Mutating a minibinder against an Alicyclobacillaceae DinB protein

The target is a DinB family protein from Alicyclobacillaceae.

Target sequence: MTKVAPFADAWLRHRLITSDILDGLTDDHALEFKPWDGAMSLRELVVHMLVAADMFTSTVQNGSFSRPNPDALPKPTTLAELRAATHDFTNRTKDQLASISDETYDKMIDTTQVFGQPLPAHALLGIMKDHEIHHKGQLFVYGRMLGMEKMPPIVRRTI

Starting binder sequence: RRLSRREKEELLLRLFPRMRRAYDFLFGDDDFDEFWLQILFDLAYFAFRRFFKDDDDQEEYEEIFARLRRRFLRFVRRRRRRR

Predicted starting complex, target first:
Amino acid sequence: MTKVAPFADAWLRHRLITSDILDGLTDDHALEFKPWDGAMSLRELVVHMLVAADMFTSTVQNGSFSRPNPDALPKPTTLAELRAATHDFTNRTKDQLASISDETYDKMIDTTQVFGQPLPAHALLGIMKDHEIHHKGQLFVYGRMLGMEKMPPIVRRTI
Amino acid sequence: RRLSRREKEELLLRLFPRMRRAYDFLFGDDDFDEFWLQILFDLAYFAFRRFFKDDDDQEEYEEIFARLRRRFLRFVRRRRRRR
Repeated sequence: MTKVAPFADAWLRHRLITSDILDGLTDDHALEFKPWDGAMSLRELVVHMLVAADMFTSTVQNGSFSRPNPDALPKPTTLAELRAATHDFTNRTKDQLASISDETYDKMIDTTQVFGQPLPAHALLGIMKDHEIHHKGQLFVYGRMLGMEKMPPIVRRTI
Repeated sequence: RRLSRREKEELLLRLFPRMRRAYDFLFGDDDFDEFWLQILFDLAYFAFRRFFKDDDDQEEYEEIFARLRRRFLRFVRRRRRRR
């Protein structure tokens, strides 16, 4: 069992709750919902979560931050497309995490360009998970404001 | 031990030059995308919270960071408009 495996399991349990929330939505107009002026729309919030996790796991794998590929950004226009993007990014991030060796997990990653100093890979992953949980909490509020009566639990018992 | 408000502000002001350099590194001079800017600020915030959390005065840190975020957004938007 790798050092990353318990982390990857915990991260995935949170991500799957995001997917559960998306599965409860029924109207494509949900994608444009903003709870106040200047908030991210639901679509923007979810894509933000997917891309941020992907950027952090890629940074760990590459040993440094790299410029994102704008053509690889998901641009969903329906709930079905948003769910598909969520599924695809979740599998990609899961596979990337599974590939992180114990050596890489403990390695100092050159994040100087973004954070002003190098950080250990496990610290970058911790930041990634904190960010995921924070925005997942926001997504619960979006779901309730959109009228979802049954919400998934805040802790997922199974994968 | 708690940091004073002034000490908290001085610590956080060092984030502005790093955020500007991070933006230039990730997006270059020709691109501006508020989506990526939001990711950058969220990640910087959580990095700061993880590595500089030595004070239980959460609200004061949030206020100072919000001011620095707004300052950086104005800087980035001015650069974008010059193009």

All structures and binding outcomes here are computed predictions, and none comes from an experiment.

The first mutant is F35Y, in the binder's second helix. The starting design has no reliable pose, so we cannot say what Phe35 touches. Introducing F35Y is predicted to lower binding. The mutant has no reliable pose either, which leaves the cost of the added hydroxyl unexplained, and the starting sequence remains the working design.

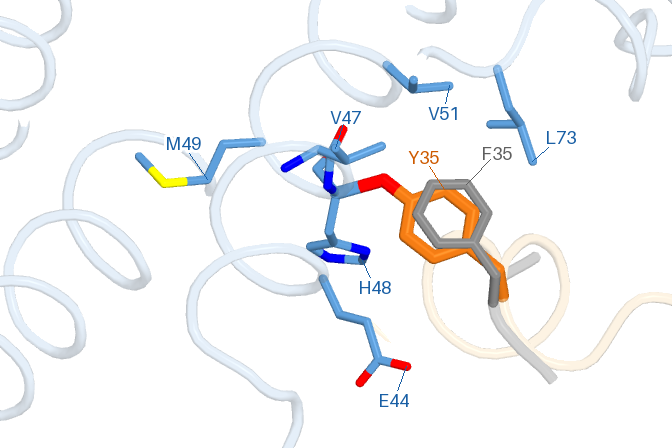
F35Y near target Val47, His48, Val51 and Leu73, with the old side chain gray, the new one orange and target residues blue. Dashes in these pictures mark polar contacts in a single prediction; the text goes by what most predictions agree on, which may be fewer bonds.

Q38N shortens an amide side chain on the same helix, again with no dependable contacts to go on. Provided Q38N is present, the binder's predicted hold tightens, and this becomes the working design. The complex now settles into a credible pose, with Asn38 just brushing target Met40 and His48. Such slight contact hardly explains the gain.

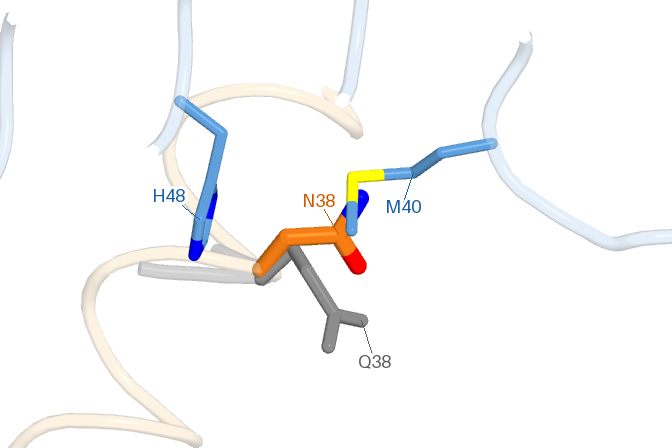
Q38N beside target Met40 and His48.

F35T/D42V changes two residues of the second helix. Phe35 lies against target Val47, His48, Val51 and Leu73, while Asp42 hydrogen-bonds to target His48, His131 and His135. With this pair, predicted binding goes down sharply, so it is discarded. No convincing pose survives. Threonine probably cannot fill the ring's place, and valine cannot hydrogen-bond to the histidines, but we cannot apportion the damage.

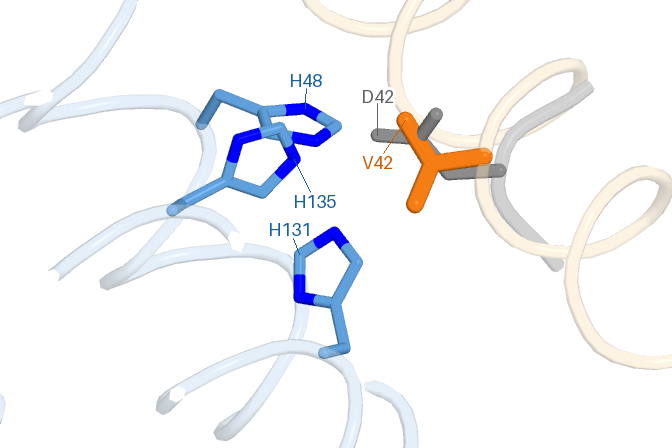
D42V with target His48, His131 and His135.

In L26Y/W36M, Leu26 of the first helix starts out against target Phe65 and Val114, its backbone hydrogen-bonded to target Arg67. Trp36, in the second helix, covers target Val51, Pro68 and Leu73. Introducing the pair is expected to lower binding, and the working design stands. The pose again becomes uncertain. Tyrosine may be too bulky, or methionine a poor substitute for the broad indole.

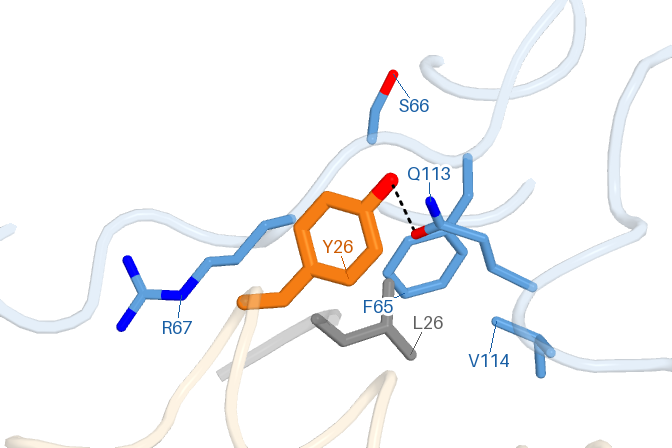
L26Y with target Phe65, Arg67 and Val114.

L43M alters a second-helix leucine resting on target Phe56 and Phe115. With methionine there, the modelled hold tightens, and the mutation is carried forward. Met43 keeps both partners and adds target Met55 and Phe65. Its longer, unbranched chain seems to reach further into this largely aromatic patch.

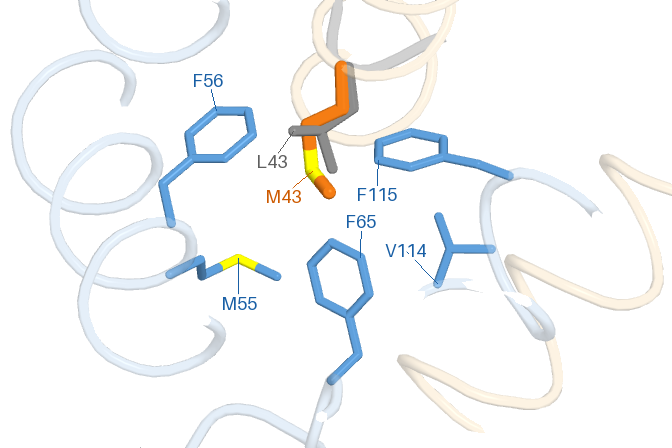
L43M among target Met55, Phe56, Phe65 and Phe115.

F27L/N38I replaces Phe27, which sits in the first helix against target Met55 and Pro68, and Asn38, which grazes target Met40 and His48. Predicted binding goes down steeply, and neither mutation is kept. Ile38 packs against target His48, but Leu27 finds no lasting partner. Binder Trp36 picks up target Arg67, while binder Phe25 and Leu26 lose target Gln113 and Val114, respectively. The missing ring may loosen the first helix, though Ile38 could share the blame.

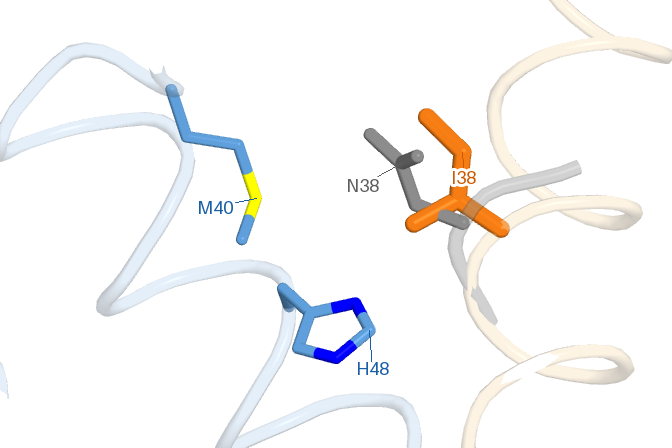
N38I beside target Met40 and His48.

Next is F25L/G28P. Phe25 lies against target Phe65 and Gln113, with a backbone hydrogen bond to target Arg67, and Gly28, in the following loop, skims that arginine. Introducing these mutations lowers computed binding, so both are dropped. Leu25 only grazes target Gln113, Pro28 makes no stable contact, and neighboring contacts shift, with binder Phe27 trading target Pro68 for Arg67. Either the smaller side chain or the stiffer loop could be responsible.

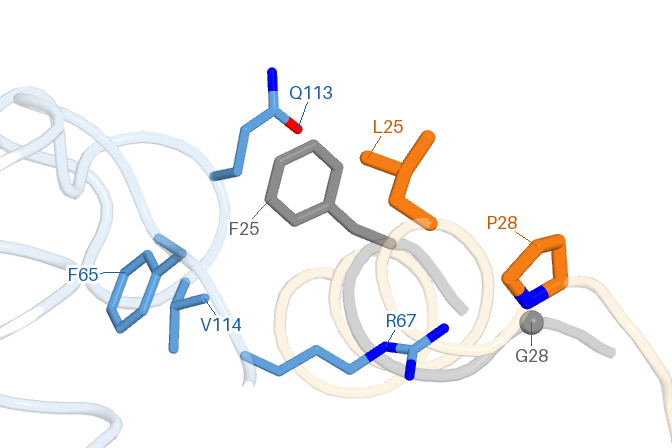
F25L/G28P with target Phe65, Arg67, Gln113 and Val114.

L13E/A44I combines Leu13, which has no regular contact from its place in the first helix, with Ala44, which just reaches target Phe115 from the second. Provided both mutations are present, the hold is predicted to tighten, and they join the working design. Glu13 stays clear of the target, while Ile44 sits properly against the Phe115 ring. That added nonpolar contact is the likelier cause, although the pair does not isolate it.

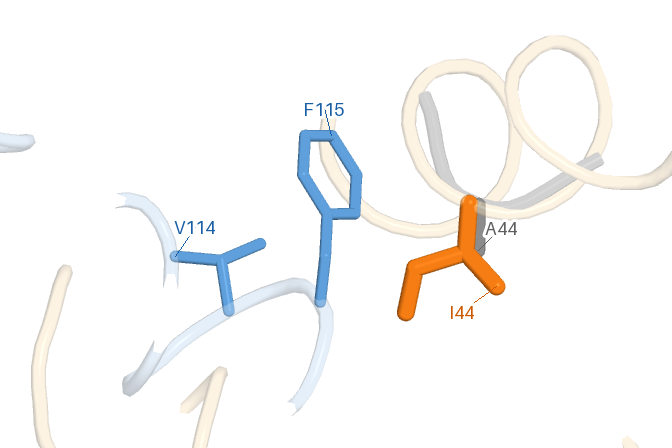
A44I with target Val114 and Phe115.

F27Q/I44A removes the binder ring that lies on target Met55 and Pro68 and undoes the isoleucine on target Phe115. Here predicted binding falls a long way, and the mutant is set aside. Gln27 has no consistent contact and Ala44 scarcely reaches the target. Binder Phe25 and Leu26 again lose target Gln113 and Val114, amid other rearrangements. Both mutants lacking Phe27 show this slippage, suggesting that its ring helps seat the first helix, though each carries a second mutation.

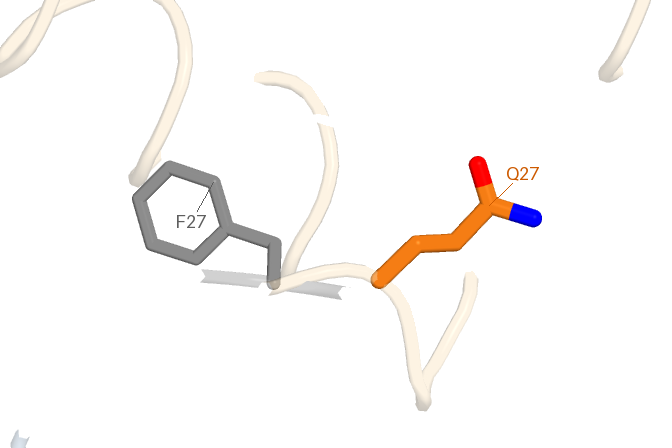
F27Q, with the old binder laid onto the new pose and no target residue close enough to draw.

L26M revisits the binder leucine that touches target Phe65 and Val114. Introducing it is predicted to leave binding about the same, so the working design keeps Leu26. Methionine reaches the same partners, although binder Ile39 and Asp42 lose some packing, on target Ala52 and His48 respectively. A flexible nonpolar chain of similar size apparently serves equally well.

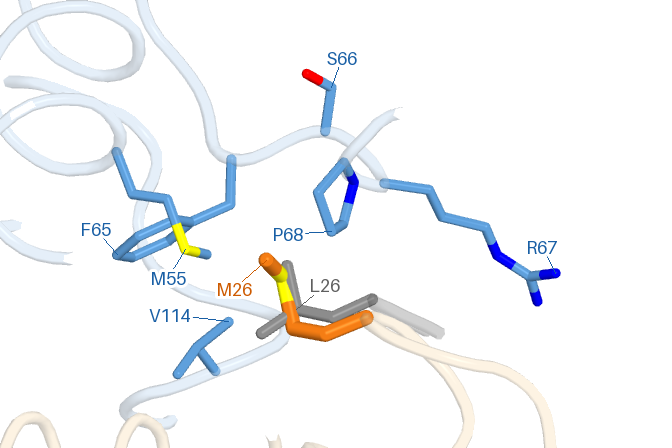
L26M with target Met55, Phe65 and Val114.

A22P falls within the first helix, where Ala22 lightly touches target Gln113 and Val114. With proline present, the modelled hold loosens greatly, and alanine stays. Pro22 does pack against target Val114, so lost contact is an unlikely explanation. Proline lacks the backbone NH a helix needs, and may distort the turn leading to binder Phe25, Leu26 and Phe27.

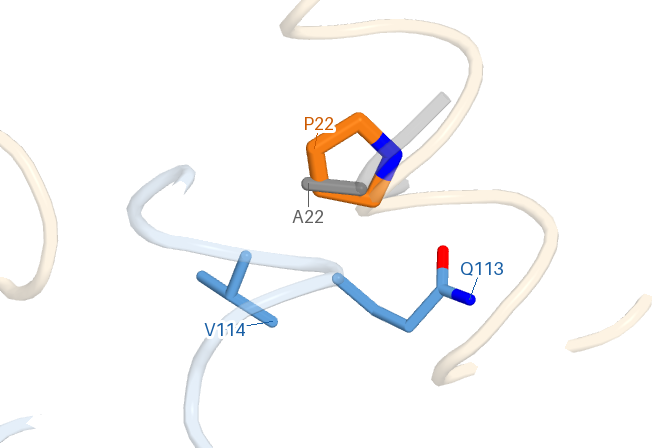
A22P beside target Gln113 and Val114.

Q58K/L73R changes two residues of the binder's third helix, neither in steady contact with the target. Predicted binding goes up, and both mutations are retained. The new side chains also stay off the target, but binder Arg18 now hydrogen-bonds to the backbone of target Gln113 and lies against target Phe115 and Gly116, while binder Phe27 loses target Met55. The benefit is presumably indirect, and the contacts do not show how it arises.

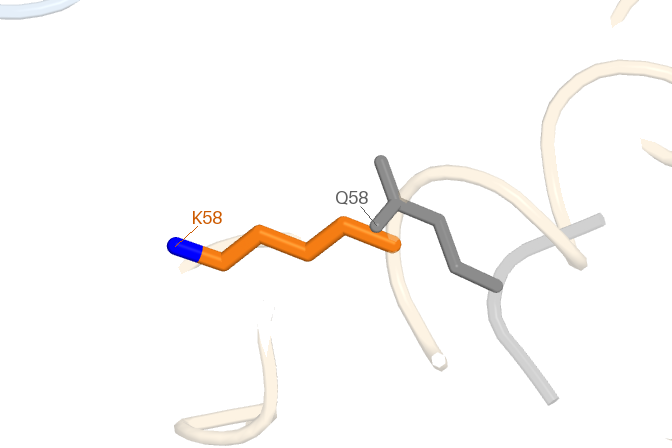
Q58K, with no target residue close enough to draw.

R6E/E34D involves Arg6 in the first helix and Glu34 in the second, likewise without lasting target contacts. Introducing the pair is expected to raise binding, and it enters the working design. Neither new residue engages the target, but in the binder's loop Asp30 gains a salt bridge to target Arg67 and Phe32 settles on target Pro68. Altered charge or local geometry may reposition the loop, but neither mutation can be credited alone.

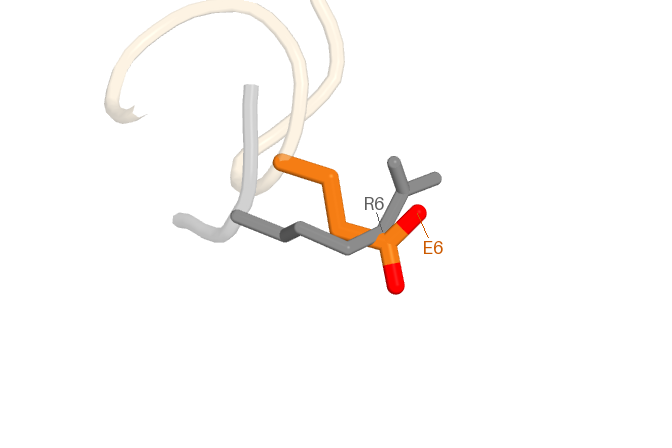
R6E, with no target residue near enough to be shown.

I39S/F46Q makes two second-helix residues polar. Ile39 rests on target His48, Val51 and Met55, and Phe46 on target Asp130, His131 and His134. With both mutations, the predicted hold loosens drastically, and they are rejected. There is no longer a trustworthy pose, probably because nonpolar packing is stripped from both sides of binder Asp42.

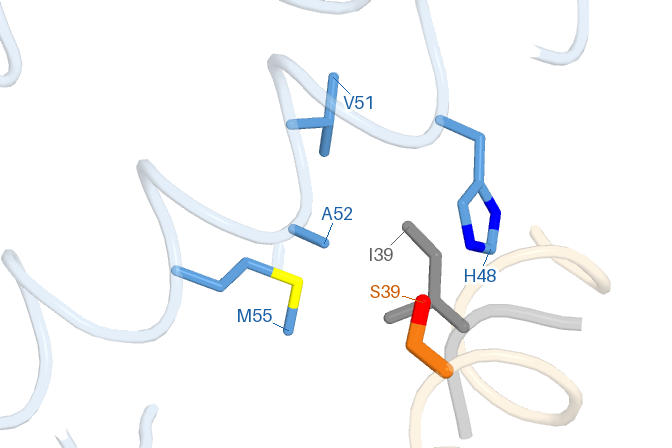
I39S, with the mutant laid onto the earlier design's pose near target His48, Val51, Ala52 and Met55.

I39T changes that isoleucine alone, at its site against target His48, Val51 and Met55. Computed binding goes down heavily, so Ile39 stays. Thr39 still touches target His48 and even hydrogen-bonds to it, but no longer reaches Val51 or Met55, and the salt bridge from binder Asp30 disappears. The new hydrogen bond apparently cannot repay the lost hydrophobic packing, which also fits the serine result.

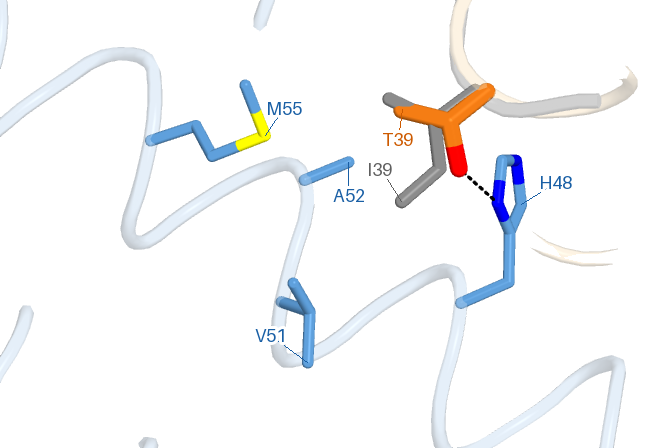
I39T with target His48, Val51, Ala52 and Met55.

L26W enlarges binder Leu26, which now leans on target Val114. Introducing tryptophan is predicted to lower binding, and the working design is unchanged. Trp26 adds target Met55, Phe65 and Pro68, but binder Phe27 loses its own contact with Pro68. The indole seems to gain ground at its neighbor's expense. With the methionine and tyrosine mutants, this suggests a site suited to a medium-sized side chain.

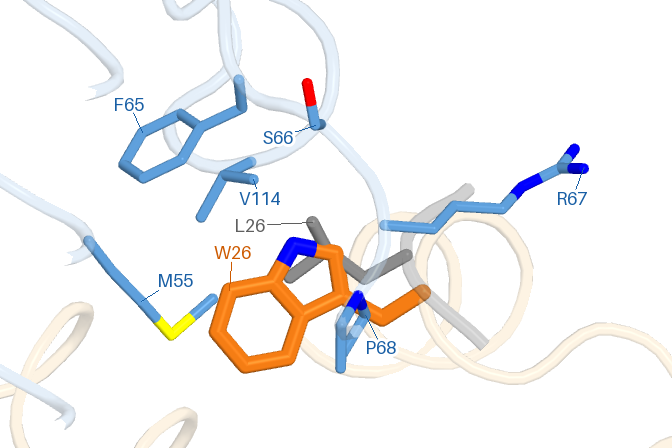
L26W among target Met55, Phe65, Pro68 and Val114.

The best design overall carries R6E/L13E/E34D/Q38N/L43M/A44I/Q58K/L73R. It is predicted to bind far better than the start, with a confidently modelled interface.

Final binder sequence: RRLSREEKEELLERLFPRMRRAYDFLFGDDDFDDFWLNILFDMIYFAFRRFFKDDDDKEEYEEIFARLRRRFRRFVRRRRRRR

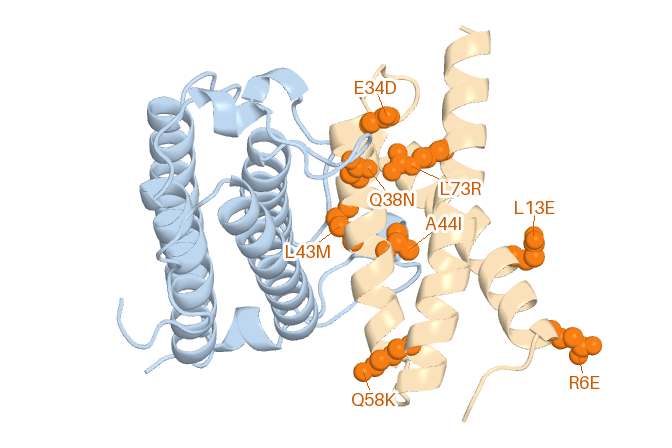
The final complex, with the target pale blue, the binder pale orange and side chains that differ from the start as orange spheres.

The predictions favor a binder whose second helix lays nonpolar side chains around a polar center. Binder Phe35, Trp36 and Ile39 cover the target surface around Val51, Met43 reaches target Met55, Phe56, Phe65 and Phe115, and Ile44 meets target Val114 and Phe115. Amid them, binder Asp42 hydrogen-bonds to target His48, His131 and His135, with Phe46 packed alongside and the short Asn38 at the margin.

In the binder's first helix, they favor alanine at 22, aromatic rings at 25 and 27, and leucine or methionine at 26, facing target Phe65, Pro68, Gln113 and Val114. Polar contacts complete the modelled rim: binder Arg18 reaches the target backbone at Gln113 and Val114, and binder Asp30 and Arg50 pair with target Arg67 and Asp130, respectively, although none of these was mutated directly. The predictions argue against proline at 22, a small polar residue at 39 and a bulky ring at 26. On the evidence of paired mutations only, they also disfavor giving up Asp42 or the interface aromatics.